A lone phenylalanine is the only aromatic residue in a largely helical, polar site on the P27 family phage terminase small subunit from Ezakiella coagulans. That protein is the target here, and the binder is a 126-residue nanobody.

Target sequence: MGYKLTKDEVQKQKQLKEDLTNELISQGKDKSYYFDLVNQYCEMFAICRALIADIKERGVSIAWANGEKQKGYKKNDSIAEFNKTNMQMLKILNELGLRGANIEVDNKNEVGSLL

Starting nanobody: QVQLVESGGGPVEAGGSLRLSCAASGRTEDIDYMAWFRQAPGKEREFLSVLILSTGTTSIADSVKGRFTMSRDPAKITVYLQMNGLKPEDTAVYYCAALDLSINFDINDESSYGDWGQGTQVTVSS

All structures and outcomes below are computed predictions, untested by experiment. Residues are numbered sequentially along each chain, not by an antibody scheme.

At the start, the binder's CDR1 and CDR2 loops lie along the target helix running from Lys14 to Ser26. CDR3 meets that helix too, and reaches target residues between Asp30 and Asn39. Each mutant is compared with its parent, the best design so far, and its changes carry forward only if it improves on that parent.

Problem: What's the binding verdict on arginine in place of Thr57 in CDR2?

Solution: Unfavorable: weaker predicted binding. Threonine rests against target Ser26, whereas arginine only grazes target Asn22, Glu23 and Ser26. In this parent, the longer side chain seems to give up a snug contact without finding another.

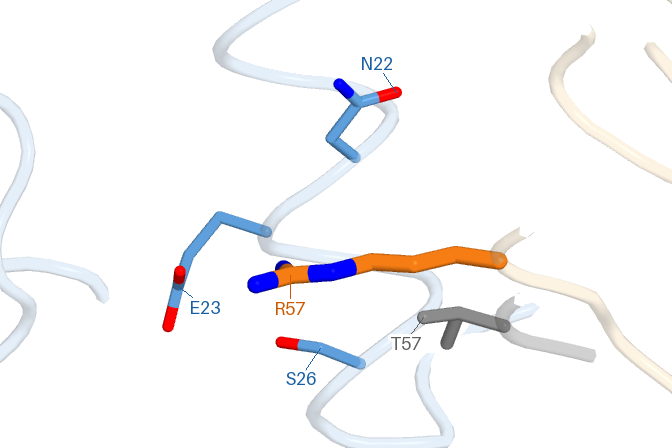
Arginine (orange, new) in place of Thr57 (gray, old), with target Asn22, Glu23 and Ser26 in blue. Dashes in these pictures mark polar contacts in a single prediction; a bond that most other predictions lack is treated as absent in the text.

Problem: Will tryptophan in place of Val50 in CDR2 let the binder engage the target more strongly?

Solution: No, far less strongly, by prediction. Valine sits against target Ile25, and with tryptophan no reliable bound arrangement emerges. The double ring is probably too large for that space.

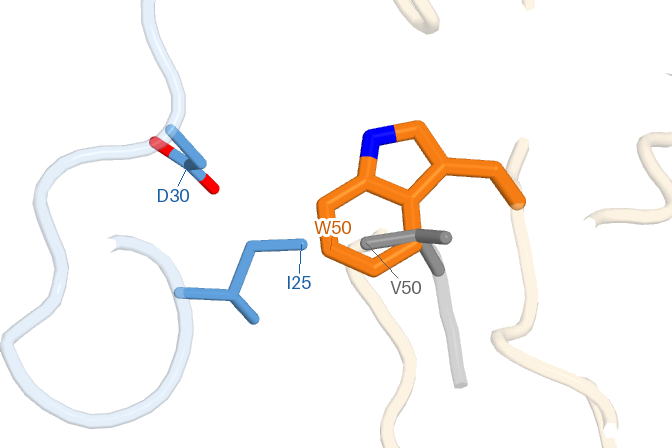
Tryptophan in place of Val50, with target Ile25 and Asp30.

Problem: With leucine in place of Asn104 in CDR3, does the mutant bind more tightly or more loosely than the parent?

Solution: More loosely, as modelled. Asparagine merely brushes target Asn39 while leucine presses against it, so the contacts alone do not explain the loss. A polar side chain may simply suit this polar neighbor better.

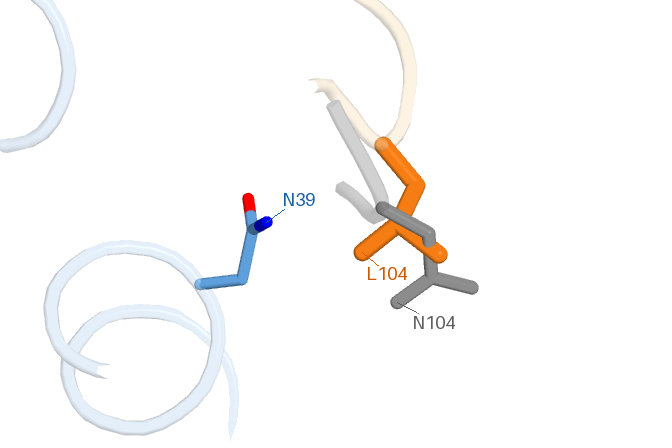
Leucine in place of Asn104, with target Asn39 and the parent laid onto the new pose.

Problem: Does the binder attach better than before with asparagine in place of Ile103 in CDR3?

Solution: Yes, it is predicted to attach better, and this mutant becomes the parent. Isoleucine makes only glancing contact with target Lys17 and Asn39, whereas the new residue brings a backbone hydrogen bond with Lys17. Removing a bulky, branched side chain may let the loop settle into bonding position.

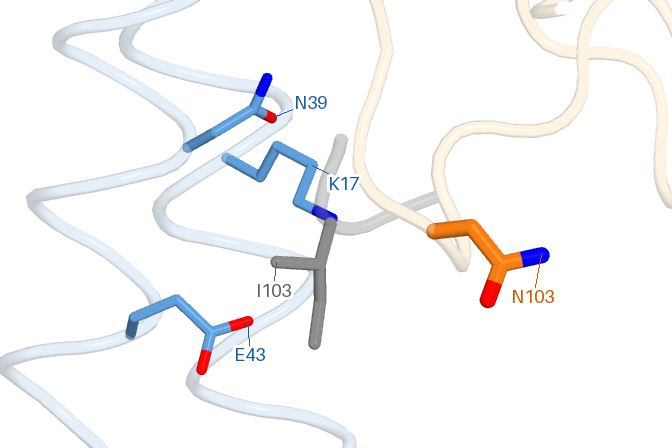
Asparagine in place of Ile103, with target Lys17, Asn39 and Glu43.

Problem: What's the verdict on arginine in place of Tyr33 in CDR1?

Solution: Unfavorable: much weaker predicted binding. Tyrosine lies against target Thr21 and Ile25 and hydrogen-bonds to target Asn22, while the mutant cannot be placed on the target with confidence. A long, charged side chain plausibly fits poorly against this uncharged patch.

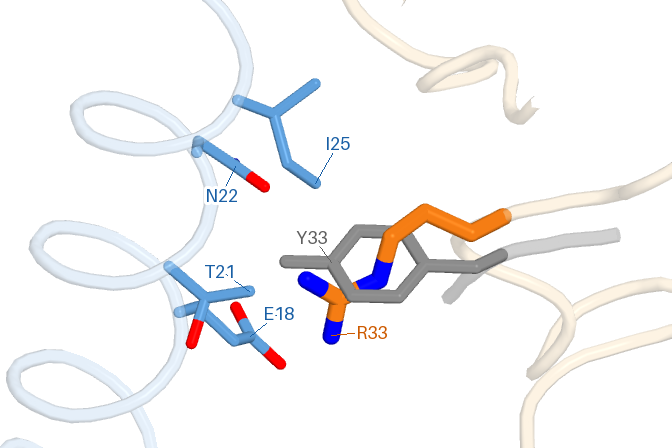
Arginine in place of Tyr33, with target Glu18, Thr21, Asn22 and Ile25.

Problem: Will valine in place of Tyr33 let the binder engage the target more strongly?

Solution: Yes, more strongly in the model, and valine is carried forward. It keeps none of tyrosine's steady contacts, but CDR2 gains some: binder Ile52 now meets target Glu18 and Thr21, and binder Ser54 hydrogen-bonds to Glu18. A smaller residue here seems to let the neighboring loop close on the helix.

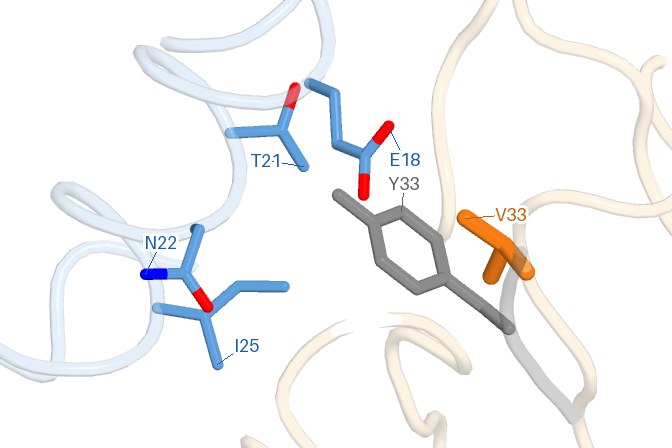
Valine in place of Tyr33, with target Glu18, Thr21, Asn22 and Ile25.

Problem: With tyrosine in place of Thr55 and arginine in place of Thr57 in CDR2, plus aspartate in place of Asn104 in CDR3, is binding tighter or looser?

Solution: Tighter than the parent's, by prediction, and all three changes are kept. Thr55 touches and hydrogen-bonds to target Asn22; tyrosine spreads across target Glu18, Asp19 and Asn22 and bonds to Asp19 instead. Arginine preserves Thr57's current hydrogen bond to target Asn22 and its contacts with Ile25 and Ser26, and also lies against Asn22.

Aspartate stays against target Asn39, as asparagine does, but brings its negative charge near target Glu43. Binder Phe105 also loses touch with target Thr21. The wider CDR2 coverage may outweigh these costs, though no single change can be credited.

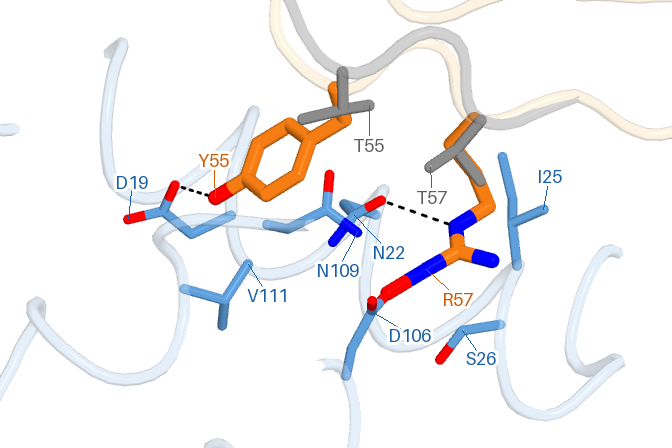
Tyrosine in place of Thr55 and arginine in place of Thr57, with target residues including Asp19, Asn22, Ile25 and Ser26, and the parent laid onto the new pose.

Problem: Does the binder attach better with leucine in place of Phe105 in CDR3?

Solution: No, it is expected to attach far less well. Phenylalanine spans target Lys17, Phe35, Val38 and Asn39. Leucine keeps the backbone hydrogen bond to Asn39 and picks up target Thr21, but no longer nestles against Val38 or Asn39. The broad ring appears to fill the space between the helices more completely.

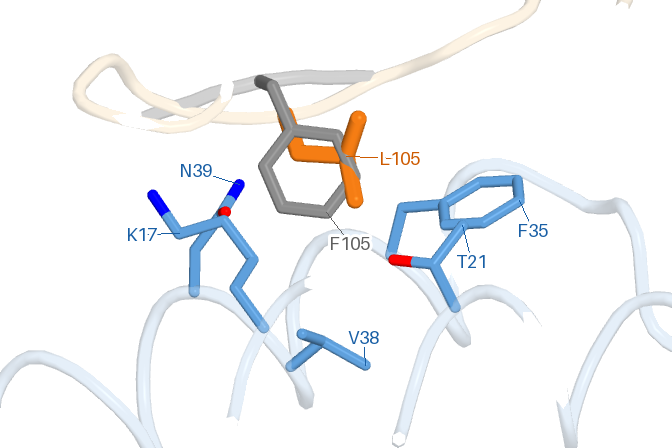
Leucine in place of Phe105, with target Lys17, Thr21, Phe35, Val38 and Asn39.

Problem: What's the binding verdict on serine in place of Thr58 in CDR2?

Solution: Indifferent: no real change is predicted, so the parent stays. Either residue only skims target Ile25, which suggests that threonine's extra methyl group contributes little.

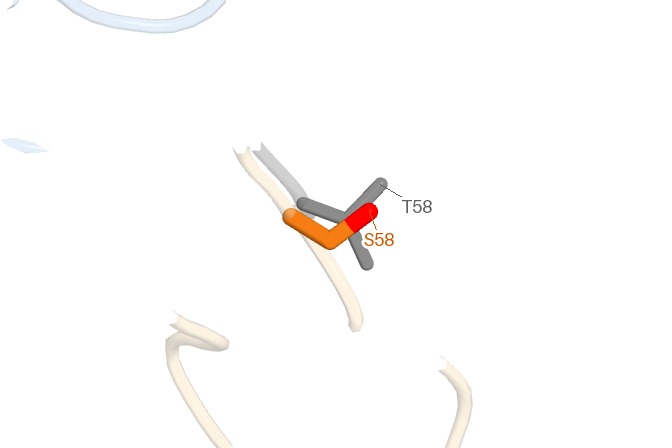
Serine in place of Thr58, with no target residue near enough to draw.

Problem: Will asparagine in place of Ser54 in CDR2 strengthen the binder's hold?

Solution: No, the computed hold is about as strong, and serine stays. Both residues hydrogen-bond to target Glu18, and asparagine's added contact with that glutamate seems to bring nothing further.

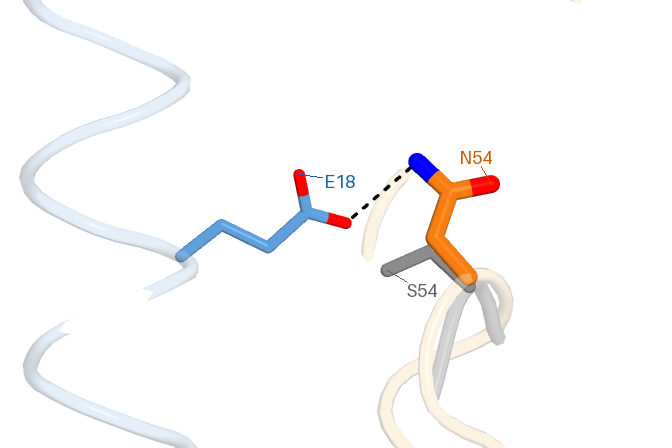
Asparagine in place of Ser54, with target Glu18.

Problem: Is binding tighter or looser with asparagine in place of Ser54, plus leucines in place of Ile107 and Asn108 in CDR3?

Solution: Neither; the mutant is predicted to bind about as well, and is set aside. Asn54 again bonds to and touches target Glu18. Leu107 keeps target Phe35 but trades Ile25 for Thr21, which binder Phe105 also regains. Leu108 loses asparagine's hydrogen bond to the backbone of target Asp30 and only brushes that region. Gains and losses may cancel.

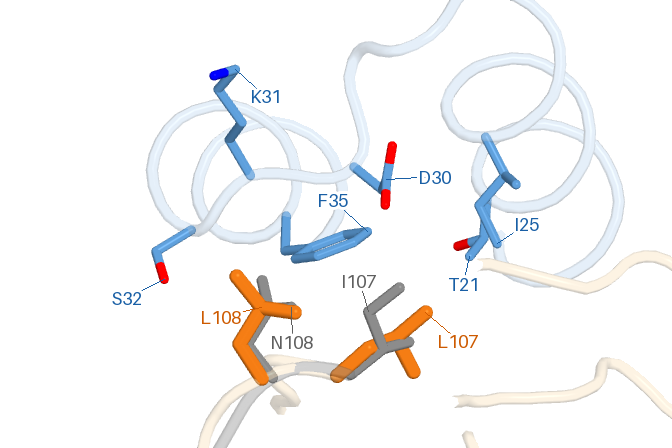
Leucines in place of Ile107 and Asn108, with target Thr21, Ile25, Asp30, Lys31, Ser32 and Phe35.

Problem: Does the binder attach better with isoleucine in place of Leu99 and leucines in place of Ile107 and Asn108, all in CDR3?

Solution: No, about as before in the model, so the parent stands. Neither residue at position 99 steadily contacts the target. Leu107 holds target Phe35 but lets go of Ile25, while Leu108 exchanges the bond to target Asp30 for contact with Lys31. That hydrogen bond appears replaceable.

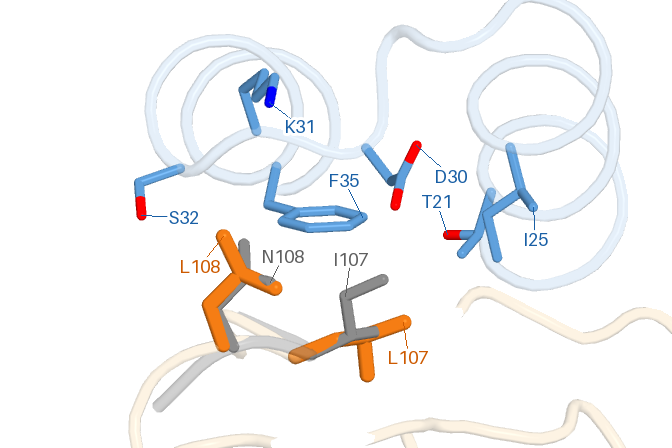
Leucines in place of Ile107 and Asn108, shown with target Thr21, Ile25, Asp30, Lys31, Ser32 and Phe35.

Problem: What's the verdict on asparagine in place of Asp104, restoring the original CDR3 residue?

Solution: Indifferent: no real change in predicted binding, and aspartate remains. Both rest on target Asn39, and removing the charge near target Glu43 brings no evident benefit. This suggests that the earlier triple mutant owes its gain to the CDR2 pair.

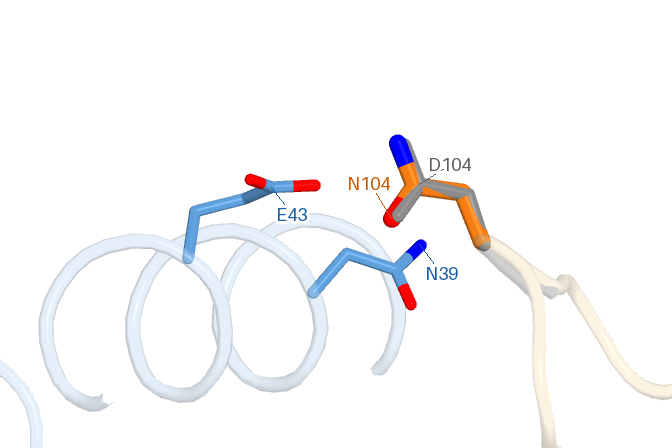
Asparagine in place of Asp104, with target Asn39 and Glu43.

Problem: Will leucine in place of Arg57 in CDR2 let the binder engage more strongly?

Solution: No, far less strongly, by prediction. Leucine still lies against target Asn22, Ile25 and Ser26, but the hydrogen bond to Asn22 is gone. That polar link probably matters: threonine can also make it, and it is absent from the earlier mutant in which arginine alone fares worse.

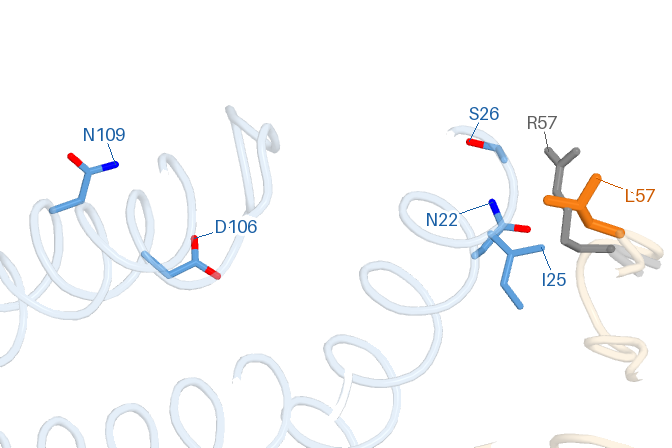
Leucine in place of Arg57, with target residues including Asn22, Ile25 and Ser26.

Problem: With alanine in place of Val33 in CDR1 and leucines in place of Ile107 and Asn108, does the mutant bind more tightly or more loosely?

Solution: Neither; modelled binding is about the same, and nothing is carried forward. Alanine, like valine, makes no lasting target contact. Leu107 keeps target Phe35 and shifts from Ile25 to Thr21, Leu108 leans on target Lys31 instead of bonding to Asp30, and binder Ile52 loses target Asn22. The result fits a preference for small residues at position 33, though alanine is not tested alone.

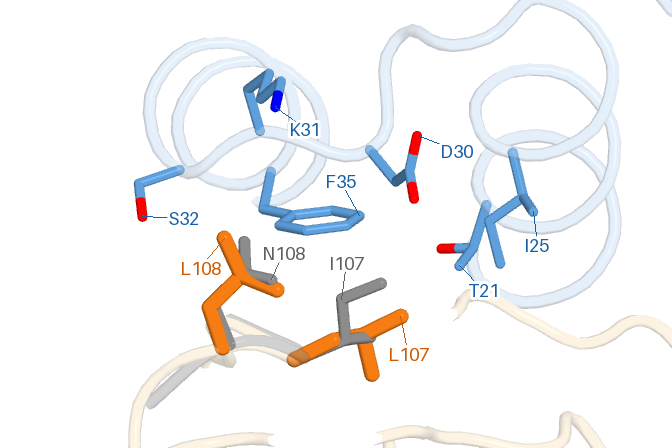
Leucines in place of Ile107 and Asn108, alongside target Thr21, Ile25, Asp30, Lys31, Ser32 and Phe35.

Problem: Does the binder attach better than before with alanine in place of Leu101 in CDR3?

Solution: No, it is predicted to attach much less well. Leucine lies along target Lys17 and Glu18 and makes a backbone hydrogen bond to Lys17; with alanine, no dependable complex emerges. Those charged residues have nonpolar stems, which a methyl group is probably too short to cover.

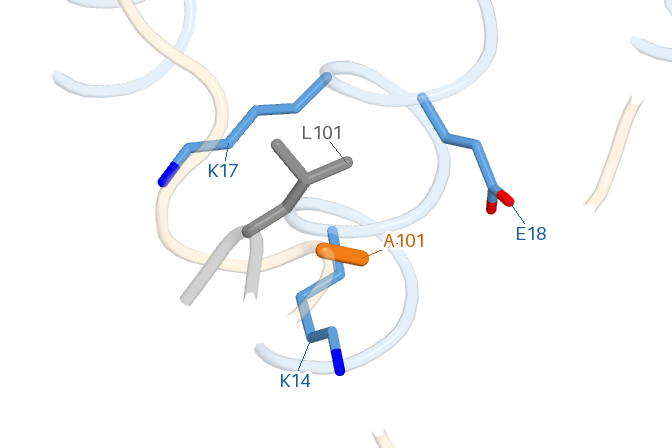
Alanine in place of Leu101, laid onto the parent's pose, with target Lys14, Lys17 and Glu18.

Problem: What's the binding verdict on alanine in place of Asn103 in CDR3?

Solution: Indifferent: no real change is expected, and asparagine stays. The backbone hydrogen bond to target Lys17 survives. The earlier gain here therefore seems to come from removing isoleucine rather than from adding an amide.

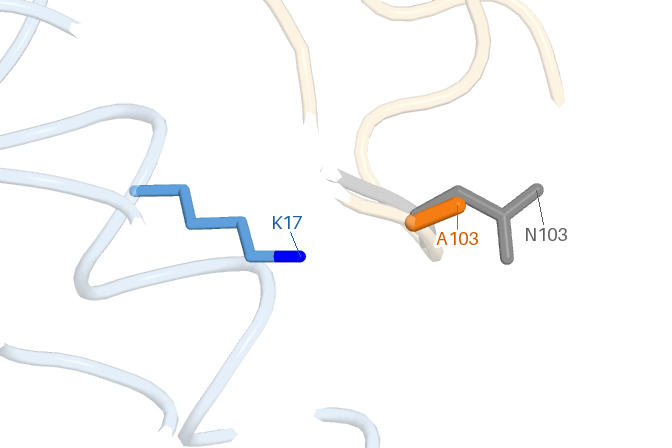
Alanine in place of Asn103, with target Lys17.

Problem: Will alanine in place of Asp100 in CDR3 let the binder engage the target more strongly?

Solution: No, far less strongly, as computed. Aspartate forms a salt bridge with target Lys14, which alanine cannot do, and the mutant's placement becomes uncertain. The charge pair likely anchors CDR3 at this end of the site.

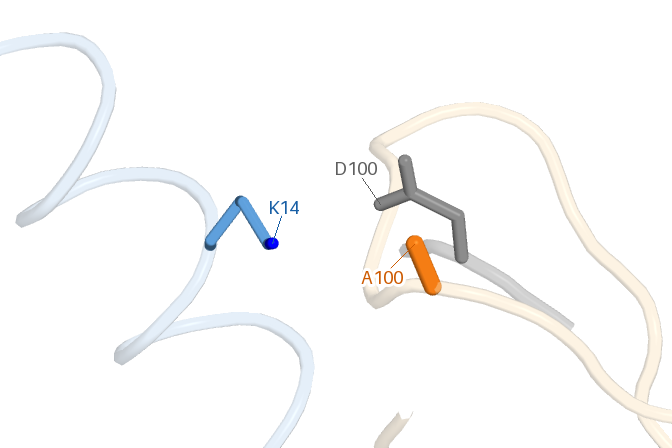
Alanine in place of Asp100, laid onto the parent's pose, with target Lys14.

The best design overall has valine in place of Tyr33, tyrosine in place of Thr55, arginine in place of Thr57, asparagine in place of Ile103 and aspartate in place of Asn104. It is predicted to bind far better than the starting nanobody, with a confidently modelled interface.

Final sequence: QVQLVESGGGPVEAGGSLRLSCAASGRTEDIDVMAWFRQAPGKEREFLSVLILSYGRTSIADSVKGRFTMSRDPAKITVYLQMNGLKPEDTAVYYCAALDLSNDFDINDESSYGDWGQGTQVTVSS

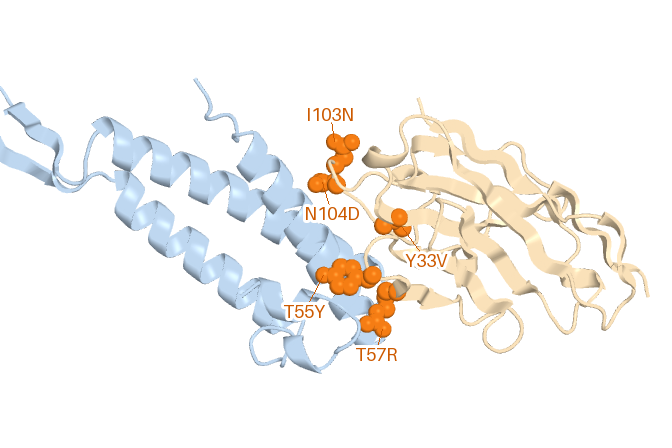
The whole final complex, with the target pale blue, the binder pale orange and the side chains that differ from the start as orange spheres.

Against this target, the predictions favor three CDR3 anchors: an acidic residue at 100 for target Lys14, a sizeable nonpolar one at 101 along target Lys17 and Glu18, and an aromatic ring at 105 reaching target Phe35, Val38 and Asn39. Between them, they favor compact residues: asparagine or alanine at 103, and asparagine or aspartate at 104.

They also favor a small residue at binder position 33, with CDR2 close against the target helix from Glu18 to Ser26. There, binder Tyr55 and Arg57 do well as a pair, with position 57 hydrogen-bonding to target Asn22. Binder positions 54, 58, 99, 107 and 108 tolerate the changes tried, some only tested in combination. The predictions argue against great bulk at 50, arginine at 33, leucine at 57 or 104, and trimming any of the three anchors.